The site on this putative acetyltransferase from Pseudomonadota poses a mixed chemical problem. Exposed strands offer hydrophobic side chains and backbone groups available for hydrogen bonding, while polar and charged residues, many of them acidic, lie around them. A binder has to cover the greasy patch and also accommodate the polar groups that it shields from water.

Target sequence: MDFILAPASANDAETVAELTKELLEEIMAMTGARHFSADTSALATLCREFLAGEDYAAYLACHAGKEVGFITLSETRALYAGGRFGIIPECYVHPAFRGNGLGAKLLAEAREHARSRGWKRLEVTTPPLPVFDRTLQFYQANGFEVAGGRKLKSAIE

Starting binder, a 75-residue minibinder: MKDFEKIEKHPSLEPYMELGFEFYRDKEGNYLLKRTKTGKEVYIPRNQPGVTARDVAKGILKAVKDILEEEKKNQ

Predicted complex (target, then binder):
């Protein structure tokens, strides 16, 4: 099954937003929680803003004239990381196209992007475990290792 | 090719690289496709109004098909 990955631009913002909505809805359905807003229009506006910056990128996977997956990359920096590095906020393959190696191709694109940016590492956080143990296994099979710790959040008023 | 960087290894492009195509990409996401054995180059723009990732993917596929079909006619 042939997939071609290409960088997203502002012209792709609606498509990225639609795929993001699918991802968020899947997470909410699997966890039984309603933690995310899934307004496609708001997501597209935000995606356009992010793609205008140099510290955010998205790649779309195309098959037979249709976008069937995507990955996003956000540049950050930390002293513990020794400099600038990348975070993967979203990585999604449409369910109908899973099991065809597309996830690994999206990660390969992310690594090529990282190389071009001079990033020394990529980091990703899975959705909640154990519900998303398959996602953890996917990243581990593709060269990621558990770094330890837990992701915590605090709302700011 | 002044601002183009060669894409050395990429799983999604590998089938076409195995057919004898080289791929280059610039900072703006434009592709340059090169037929290794003839040196023929095809530019696939991305940084133009209305151009989507889907259009780029279609452009790559069309360029590969067109080059291979032309070579068949010359055999």
């Amino acid at each position: 099954m042939d997939f071609i990955l290409a960088p997203a631009s502002a012209n792709d913002a609606e498509t990225v937003a639609e795929l993001t909505k699918e991802l968020l809805e899947e997470i909410m359905a699997m966890t039984g929680a309603r933690h995310f807003s899934a307004d496609t229009s708001a997501l597209a506006t935000l995606c356009r803003e992010f793609l205008a910056g140099e510290d955010y990128a998205a790649y779309l996977a195309c098959h037979a004239g249709k976008e069937v997956g995507f990955i996003t990359l956000s540049e950050t920096r930390a002293l513990y990381a020794g400099g600038r590095f990348g975070i993967i906020p979203e990585c999604y393959v449409h369910p109908a196209f899973r099991g065809n190696g597309l996830g690994a191709k999206l990660l390969a694109e992310a690594r090529e992007h990282a190389r071009s940016r001079g990033w020394k590492r990529l980091e990703v956080t899975t959705p909640p475990l154990p519900v998303f143990d398959r996602t953890l296994q996917f990243y581990q099979a593709n060269g990621f290792e558990v770094a330890g710790g837990r992701k915590l959040k605090s709302a700011i008023e | 090719m002044k601002d183009f960087e060669k894409i050395e290894k990429h799983p999604s492009l590998e089938p076409y690289m195995e057919l004898g195509f080289e791929f280059y990409r610039d900072k703006e996401g434009n592709y340059l496709l090169k037929r290794t054995k003839t040196g023929k180059e095809v530019y696939i723009p991305r940084n133009q109004p209305g151009v989507t990732a889907r259009d780029v993917a279609k452009g790559i596929l069309k360029a590969v098909k067109d080059i291979l079909e032309e070579e068949k006619k010359n055999q």

In the starting model, the binder's second helix lies against target Ile4, Ala6, Leu60 and Cys62. One binder loop reaches target Lys105, Ala108 and Glu109, and another runs past target Ser9 and Asn11. All structures and binding outcomes here are computational estimates, and none has been measured. Each variant carries one swap in the binder and is compared with the reference, the best design up to that point.

## Variant 1: S12T

S12T is predicted to be neutral. Binder Ser12, in a loop, only grazes target Phe3, Ile4, Leu5 and Lys105. Threonine keeps the hydroxyl and adds a methyl group, packing against these residues and hydrogen bonding to the Leu5 backbone. The closer contact brings no clear advantage, so serine stays.

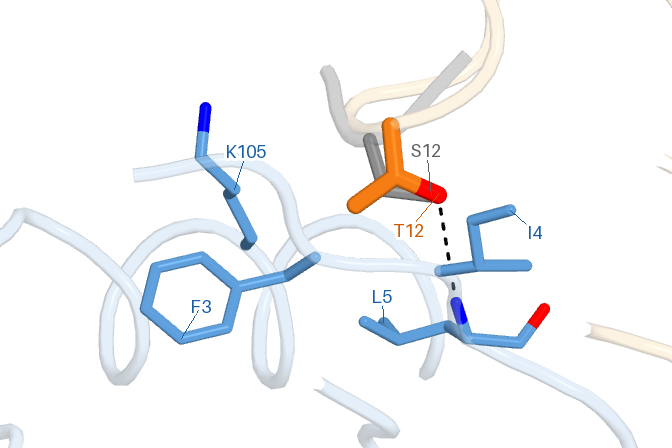
S12T beside target Phe3, Ile4, Leu5 and Lys105, with the old side chain in gray, the new one in orange and target residues in blue. Throughout, dashed lines are the polar contacts of just the one model drawn; the text follows the consensus of the predictions, so the two can differ.

## Variant 2: A57D

The prediction for A57D is strongly deleterious. Binder Ala57, on the second helix, rests against target Ile4 and Cys62, whereas the aspartate variant has no reliable bound model. Burying a carboxylate against these nonpolar side chains would probably cost it its water without supplying a partner. The swap is dropped.

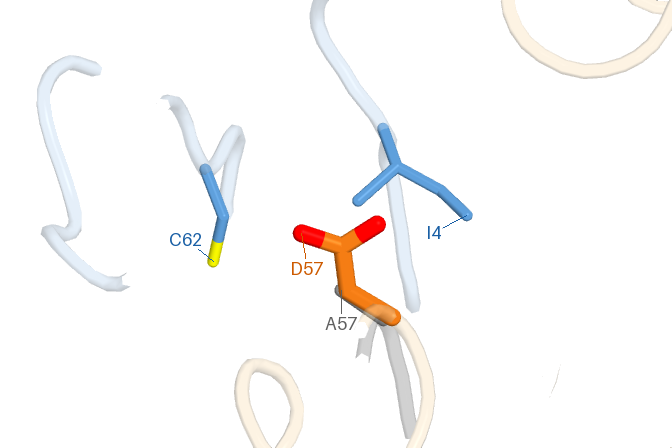
A57D with target Ile4 and Cys62.

## Variant 3: Y16I

Y16I comes out neutral in the prediction. Tyr16, on the binder's first helix, packs against target Ile4, which the shorter isoleucine hardly reaches. This suggests that the ring's contact is dispensable, perhaps because the second helix also covers Ile4. With nothing gained, the reference keeps tyrosine.

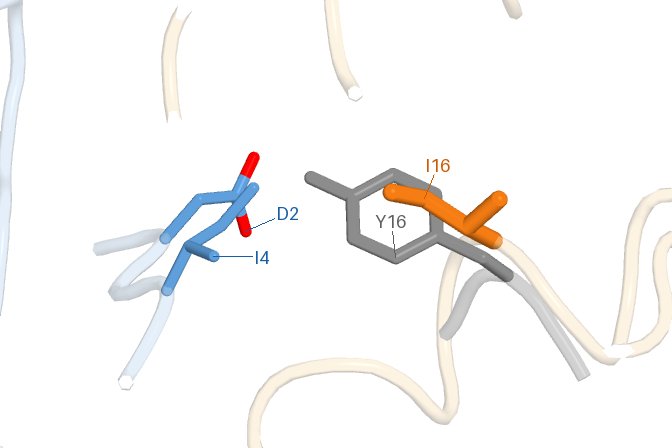
Y16I near target Asp2 and Ile4.

## Variant 4: P11D

P11D also leaves predicted binding about the same. Binder Pro11 sits in a loop against Lys105 and Ala108 of a target helix. Aspartate makes no lasting contact with the target, even with that lysine nearby. The proline's packing seems to contribute little, and the reference is unchanged.

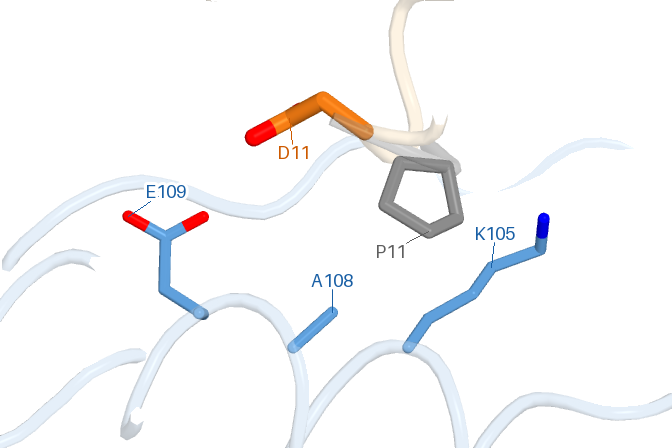
P11D near target Lys105, Ala108 and Glu109.

## Variant 5: R54L

For R54L, the computed effect is neutral. Arg54, on the binder's second helix, packs against target Gly65 and Glu67, hydrogen bonds to the Gly65 backbone and forms a salt bridge with Glu67. Leucine gives up the polar bonds but lies against target Cys62, Gly65, Lys66 and Glu67. Broader packing may compensate for the lost bonds. Arginine is retained.

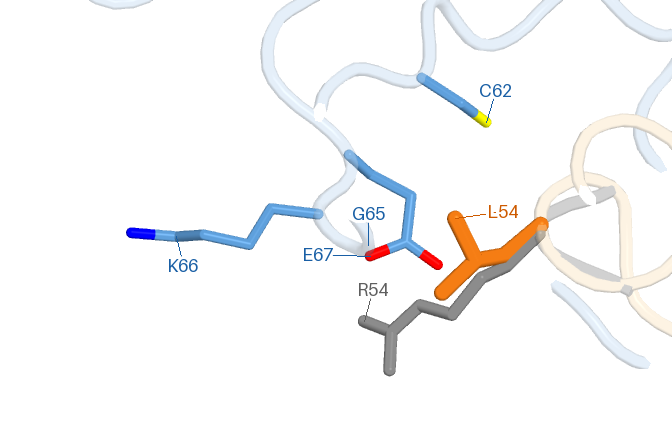
R54L with target Cys62, Gly65, Lys66 and Glu67.

## Variant 6: A53V

A53V is predicted to be beneficial. Binder Ala53, on the second helix, packs against target Ala6 and Leu60, and its backbone hydrogen bonds to target Asp12. Valine preserves this arrangement and also packs against Asp12, so its extra methyl groups plausibly fill spare room.

Other contacts shift too. Binder Ser12 settles against target Ile4 and Leu5, while binder Arg25 loses its salt bridge to Glu109, binder Tyr31 its bond to the Leu5 backbone, and binder Val56 its contact with Ala6. This variant becomes the reference.

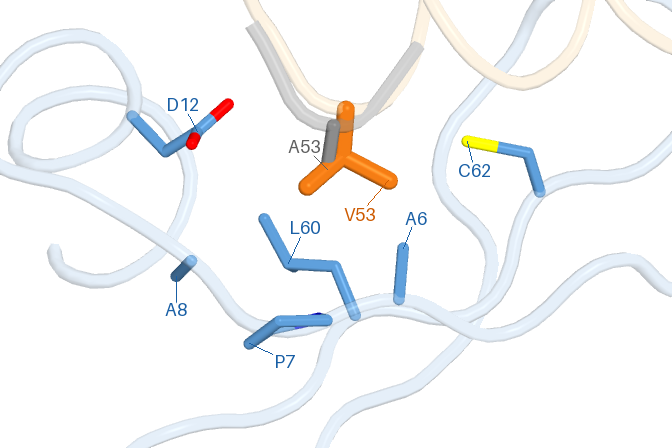
A53V among target Ala6, Asp12, Leu60 and Cys62.

## Variant 7: S12L

S12L is predicted to be highly deleterious. In the new reference, binder Ser12 packs against target Ile4 and Leu5 and hydrogen bonds to the Leu5 backbone. With leucine, no trustworthy complex emerges. Since threonine was tolerated earlier, the likely trouble is leucine's greater bulk, its lack of a hydroxyl, or both. Serine remains.

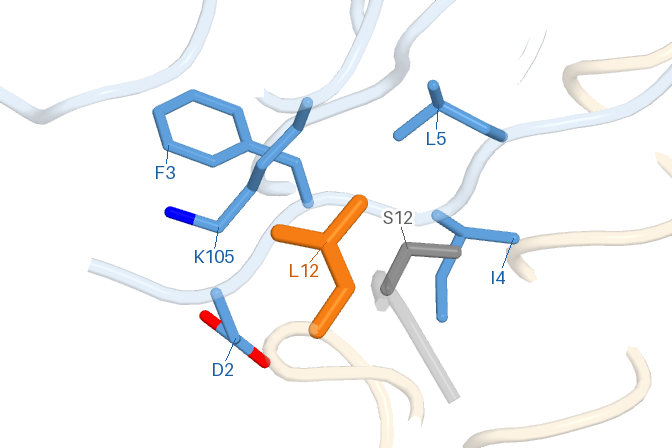
S12L beside target Phe3, Ile4, Leu5 and Lys105.

## Variant 8: R46E

The computed effect of R46E is deleterious. From its loop, binder Arg46 hydrogen bonds to target Ser9 and the Pro7 backbone and forms a salt bridge with target Asp12. Glutamate merely brushes Pro7 and Ser9, and its charge is a poor match for Asp12. A new backbone hydrogen bond from binder Gly50 to target Asn11 apparently cannot make up the loss, and the swap is discarded.

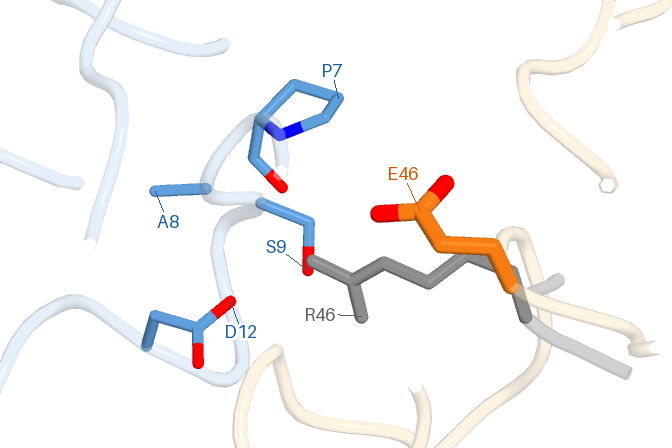
R46E near target Pro7, Ser9 and Asp12.

## Variant 9: R46I

At the same position, R46I is predicted to be strongly deleterious. Isoleucine packs against target Pro7 but cannot replace arginine's hydrogen bonds or salt bridge. Binder Ser12 loses its hold on target Ile4 and Leu5 and meets Lys105 instead, although binder Arg25 and Tyr31 recover their bonds to Glu109 and Leu5.

An uncharged residue thus fares worse than glutamate, so repulsion alone cannot explain both results. The missing polar bonds are the likelier shared cause. Arg46 stays.

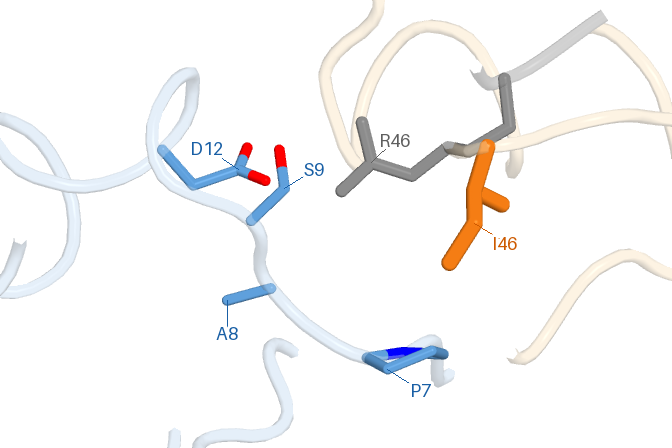
R46I near target Pro7, Ser9 and Asp12.

## Variant 10: R54E

R54E is markedly deleterious in the prediction. Binder Arg54 pairs with target Glu67 and bonds to the Gly65 backbone, but glutamate yields no dependable bound structure. Leucine gave up those same bonds without apparent harm, which points to the negative charge next to Glu67 as the problem. The reference stands.

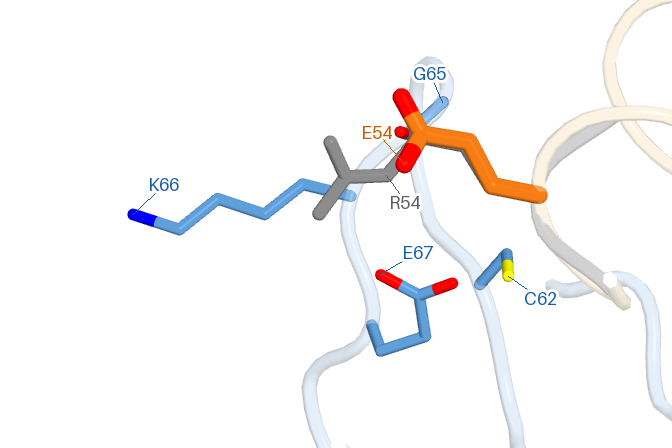
R54E with target Cys62, Gly65, Lys66 and Glu67.

## Variant 11: R46K

A beneficial effect is predicted for R46K. Like arginine, lysine hydrogen bonds to target Ser9 and forms a salt bridge with Asp12, though it lets go of the Pro7 backbone. Elsewhere, binder Arg25 regains its salt bridge to target Glu109, and binder Tyr31 packs against target Ala6.

Together with glutamate and isoleucine, this suggests that the position needs a positive hydrogen bond donor. Lysine's edge over arginine may come from letting other residues seat better. The reference now carries Val53 and Lys46.

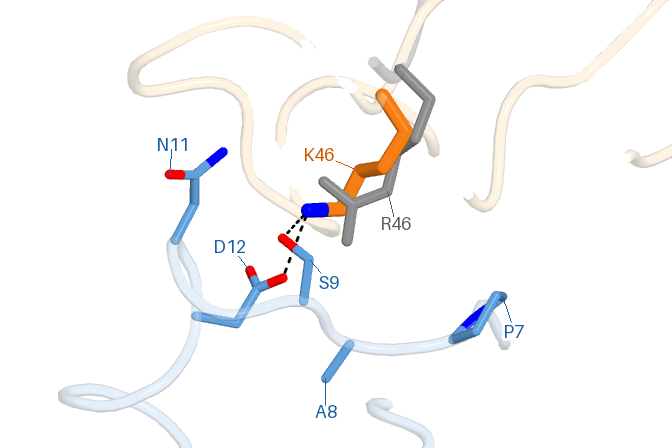
R46K with target Pro7, Ser9, Asn11 and Asp12.

## Variant 12: V51N

V51N is expected to be strongly deleterious. Binder Val51, in the loop before the second helix, hydrogen bonds through its backbone to target Asn11, and asparagine does the same. The only loss is the distant packing of binder Ser12 against target Leu5, so the contacts do not explain an effect this large. Valine may help shape the loop, and it is kept.

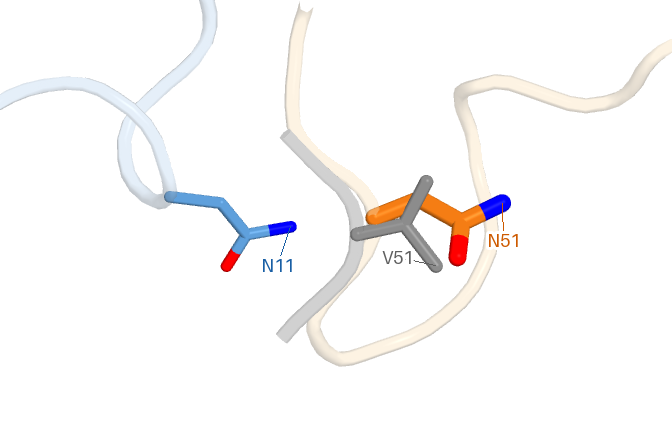
V51N beside target Asn11.

## Variant 13: H10N

For H10N, the prediction is beneficial. Binder His10, in a loop, hydrogen bonds to target Glu109 and packs against it. Asparagine keeps the bond through a smaller side chain and sheds the packing. A compact amide may suit this acidic neighbor better, although the contacts show no clear reason for the gain. Asn10 joins Lys46 and Val53 in the reference.

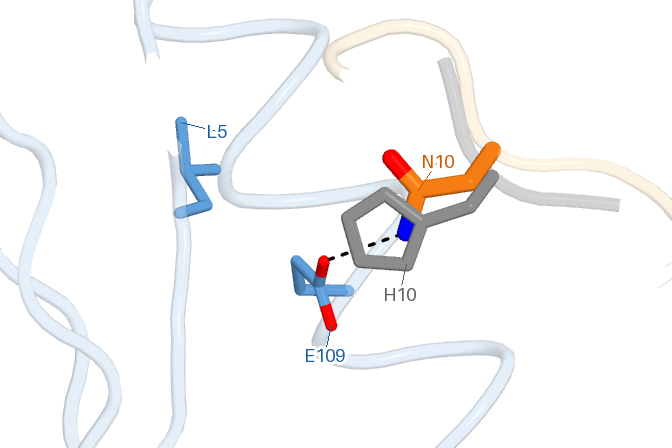
H10N near target Leu5 and Glu109.

## Variant 14: V53W

V53W is predicted to be severely deleterious. Binder Val53 fits against target Ala6, Asp12 and Leu60, with its backbone bonded to Asp12. Tryptophan leaves no credible bound arrangement. A space that accepts alanine or valine is probably too small for an indole ring, and the swap is not adopted.

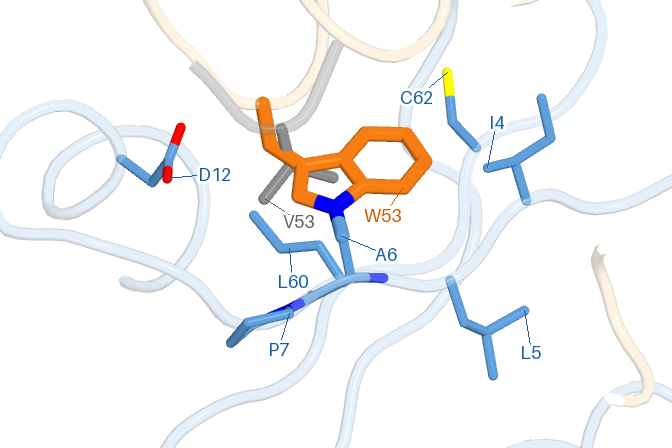
V53W among target Ala6, Asp12, Leu60 and Cys62.

## Variant 15: S12E

The computed outcome of S12E is strongly deleterious. In this reference, binder Ser12 is only in glancing contact with target Phe3, Ile4, Leu5 and Lys105. Glutamate packs against Asp2, Phe3 and Lys105, bonds to the Phe3 backbone and forms a salt bridge with Lys105.

Those attractive contacts come with a rearrangement. Binder Leu13 meets target Ile4, and binder Arg25 trades its packing on Pro7 for a bond to the Leu5 backbone. Binder Asn10 loses Glu109, and binder Pro11 leaves Ala108. As with leucine, a larger side chain seems hard to accommodate, so serine stays.

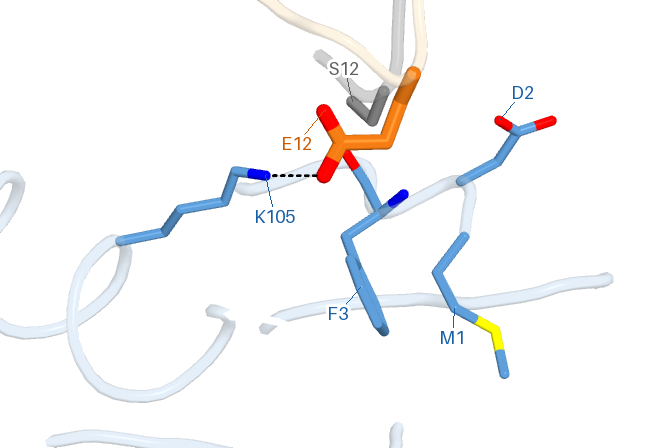
S12E near target Asp2, Phe3 and Lys105, with the old binder laid onto the new pose.

## Variant 16: V53A

Returning to alanine with V53A is predicted to be strongly deleterious. Alanine keeps valine's packing against target Ala6 and Leu60 and its backbone bond to Asp12, but no longer packs against Asp12. Binder Tyr31 moves from target Ala6 to Pro7, and binder Val56 touches Ala6 again. Valine's extra volume appears to matter with Asn10 and Lys46 present as well, and it is retained.

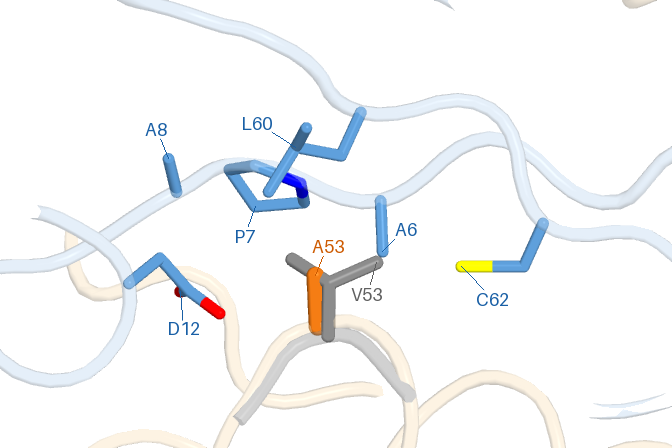
V53A among target Ala6, Pro7, Asp12 and Leu60.

## What this target asks of a binder

The best design combines A53V, R46K and H10N. It is predicted to bind far better than the starting design, with a confidently modelled interface.

Final sequence: MKDFEKIEKNPSLEPYMELGFEFYRDKEGNYLLKRTKTGKEVYIPKNQPGVTVRDVAKGILKAVKDILEEEKKNQ

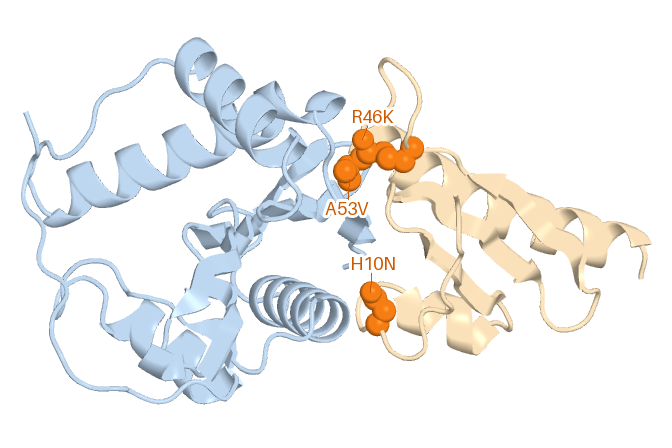
The whole final complex, with the target in pale blue, the binder in pale orange and the side chains that differ from the start as orange spheres.

The predictions favor a closely fitted nonpolar center on the binder's second helix. Position 53 does best with valine against target Ala6, Asp12 and Leu60, where alanine seems too small and tryptophan too large. Position 57 favors alanine over aspartate against target Ile4 and Cys62. Binder Ile60 and Leu61 also cover Ile4, though neither was varied.

Around that center, the models favor polar partners for the target's acids: lysine at binder position 46 for Asp12 and Ser9, and asparagine at position 10 for Glu109, which binder Arg25 also engages. Position 54 accepts arginine or leucine beside target Glu67. The loop that binds target Asn11 through its backbone does better with valine than asparagine at position 51. Position 12 suits a small hydroxyl side chain, while positions 11 and 16 each tolerate a swap that loses contact.

The predictions disfavor acidic residues at binder positions 12, 46, 54 and 57, isoleucine in place of the positive charge at 46, and excess bulk at 12 or 53. At this site, matching size and charge appears to matter more than simply adding contacts.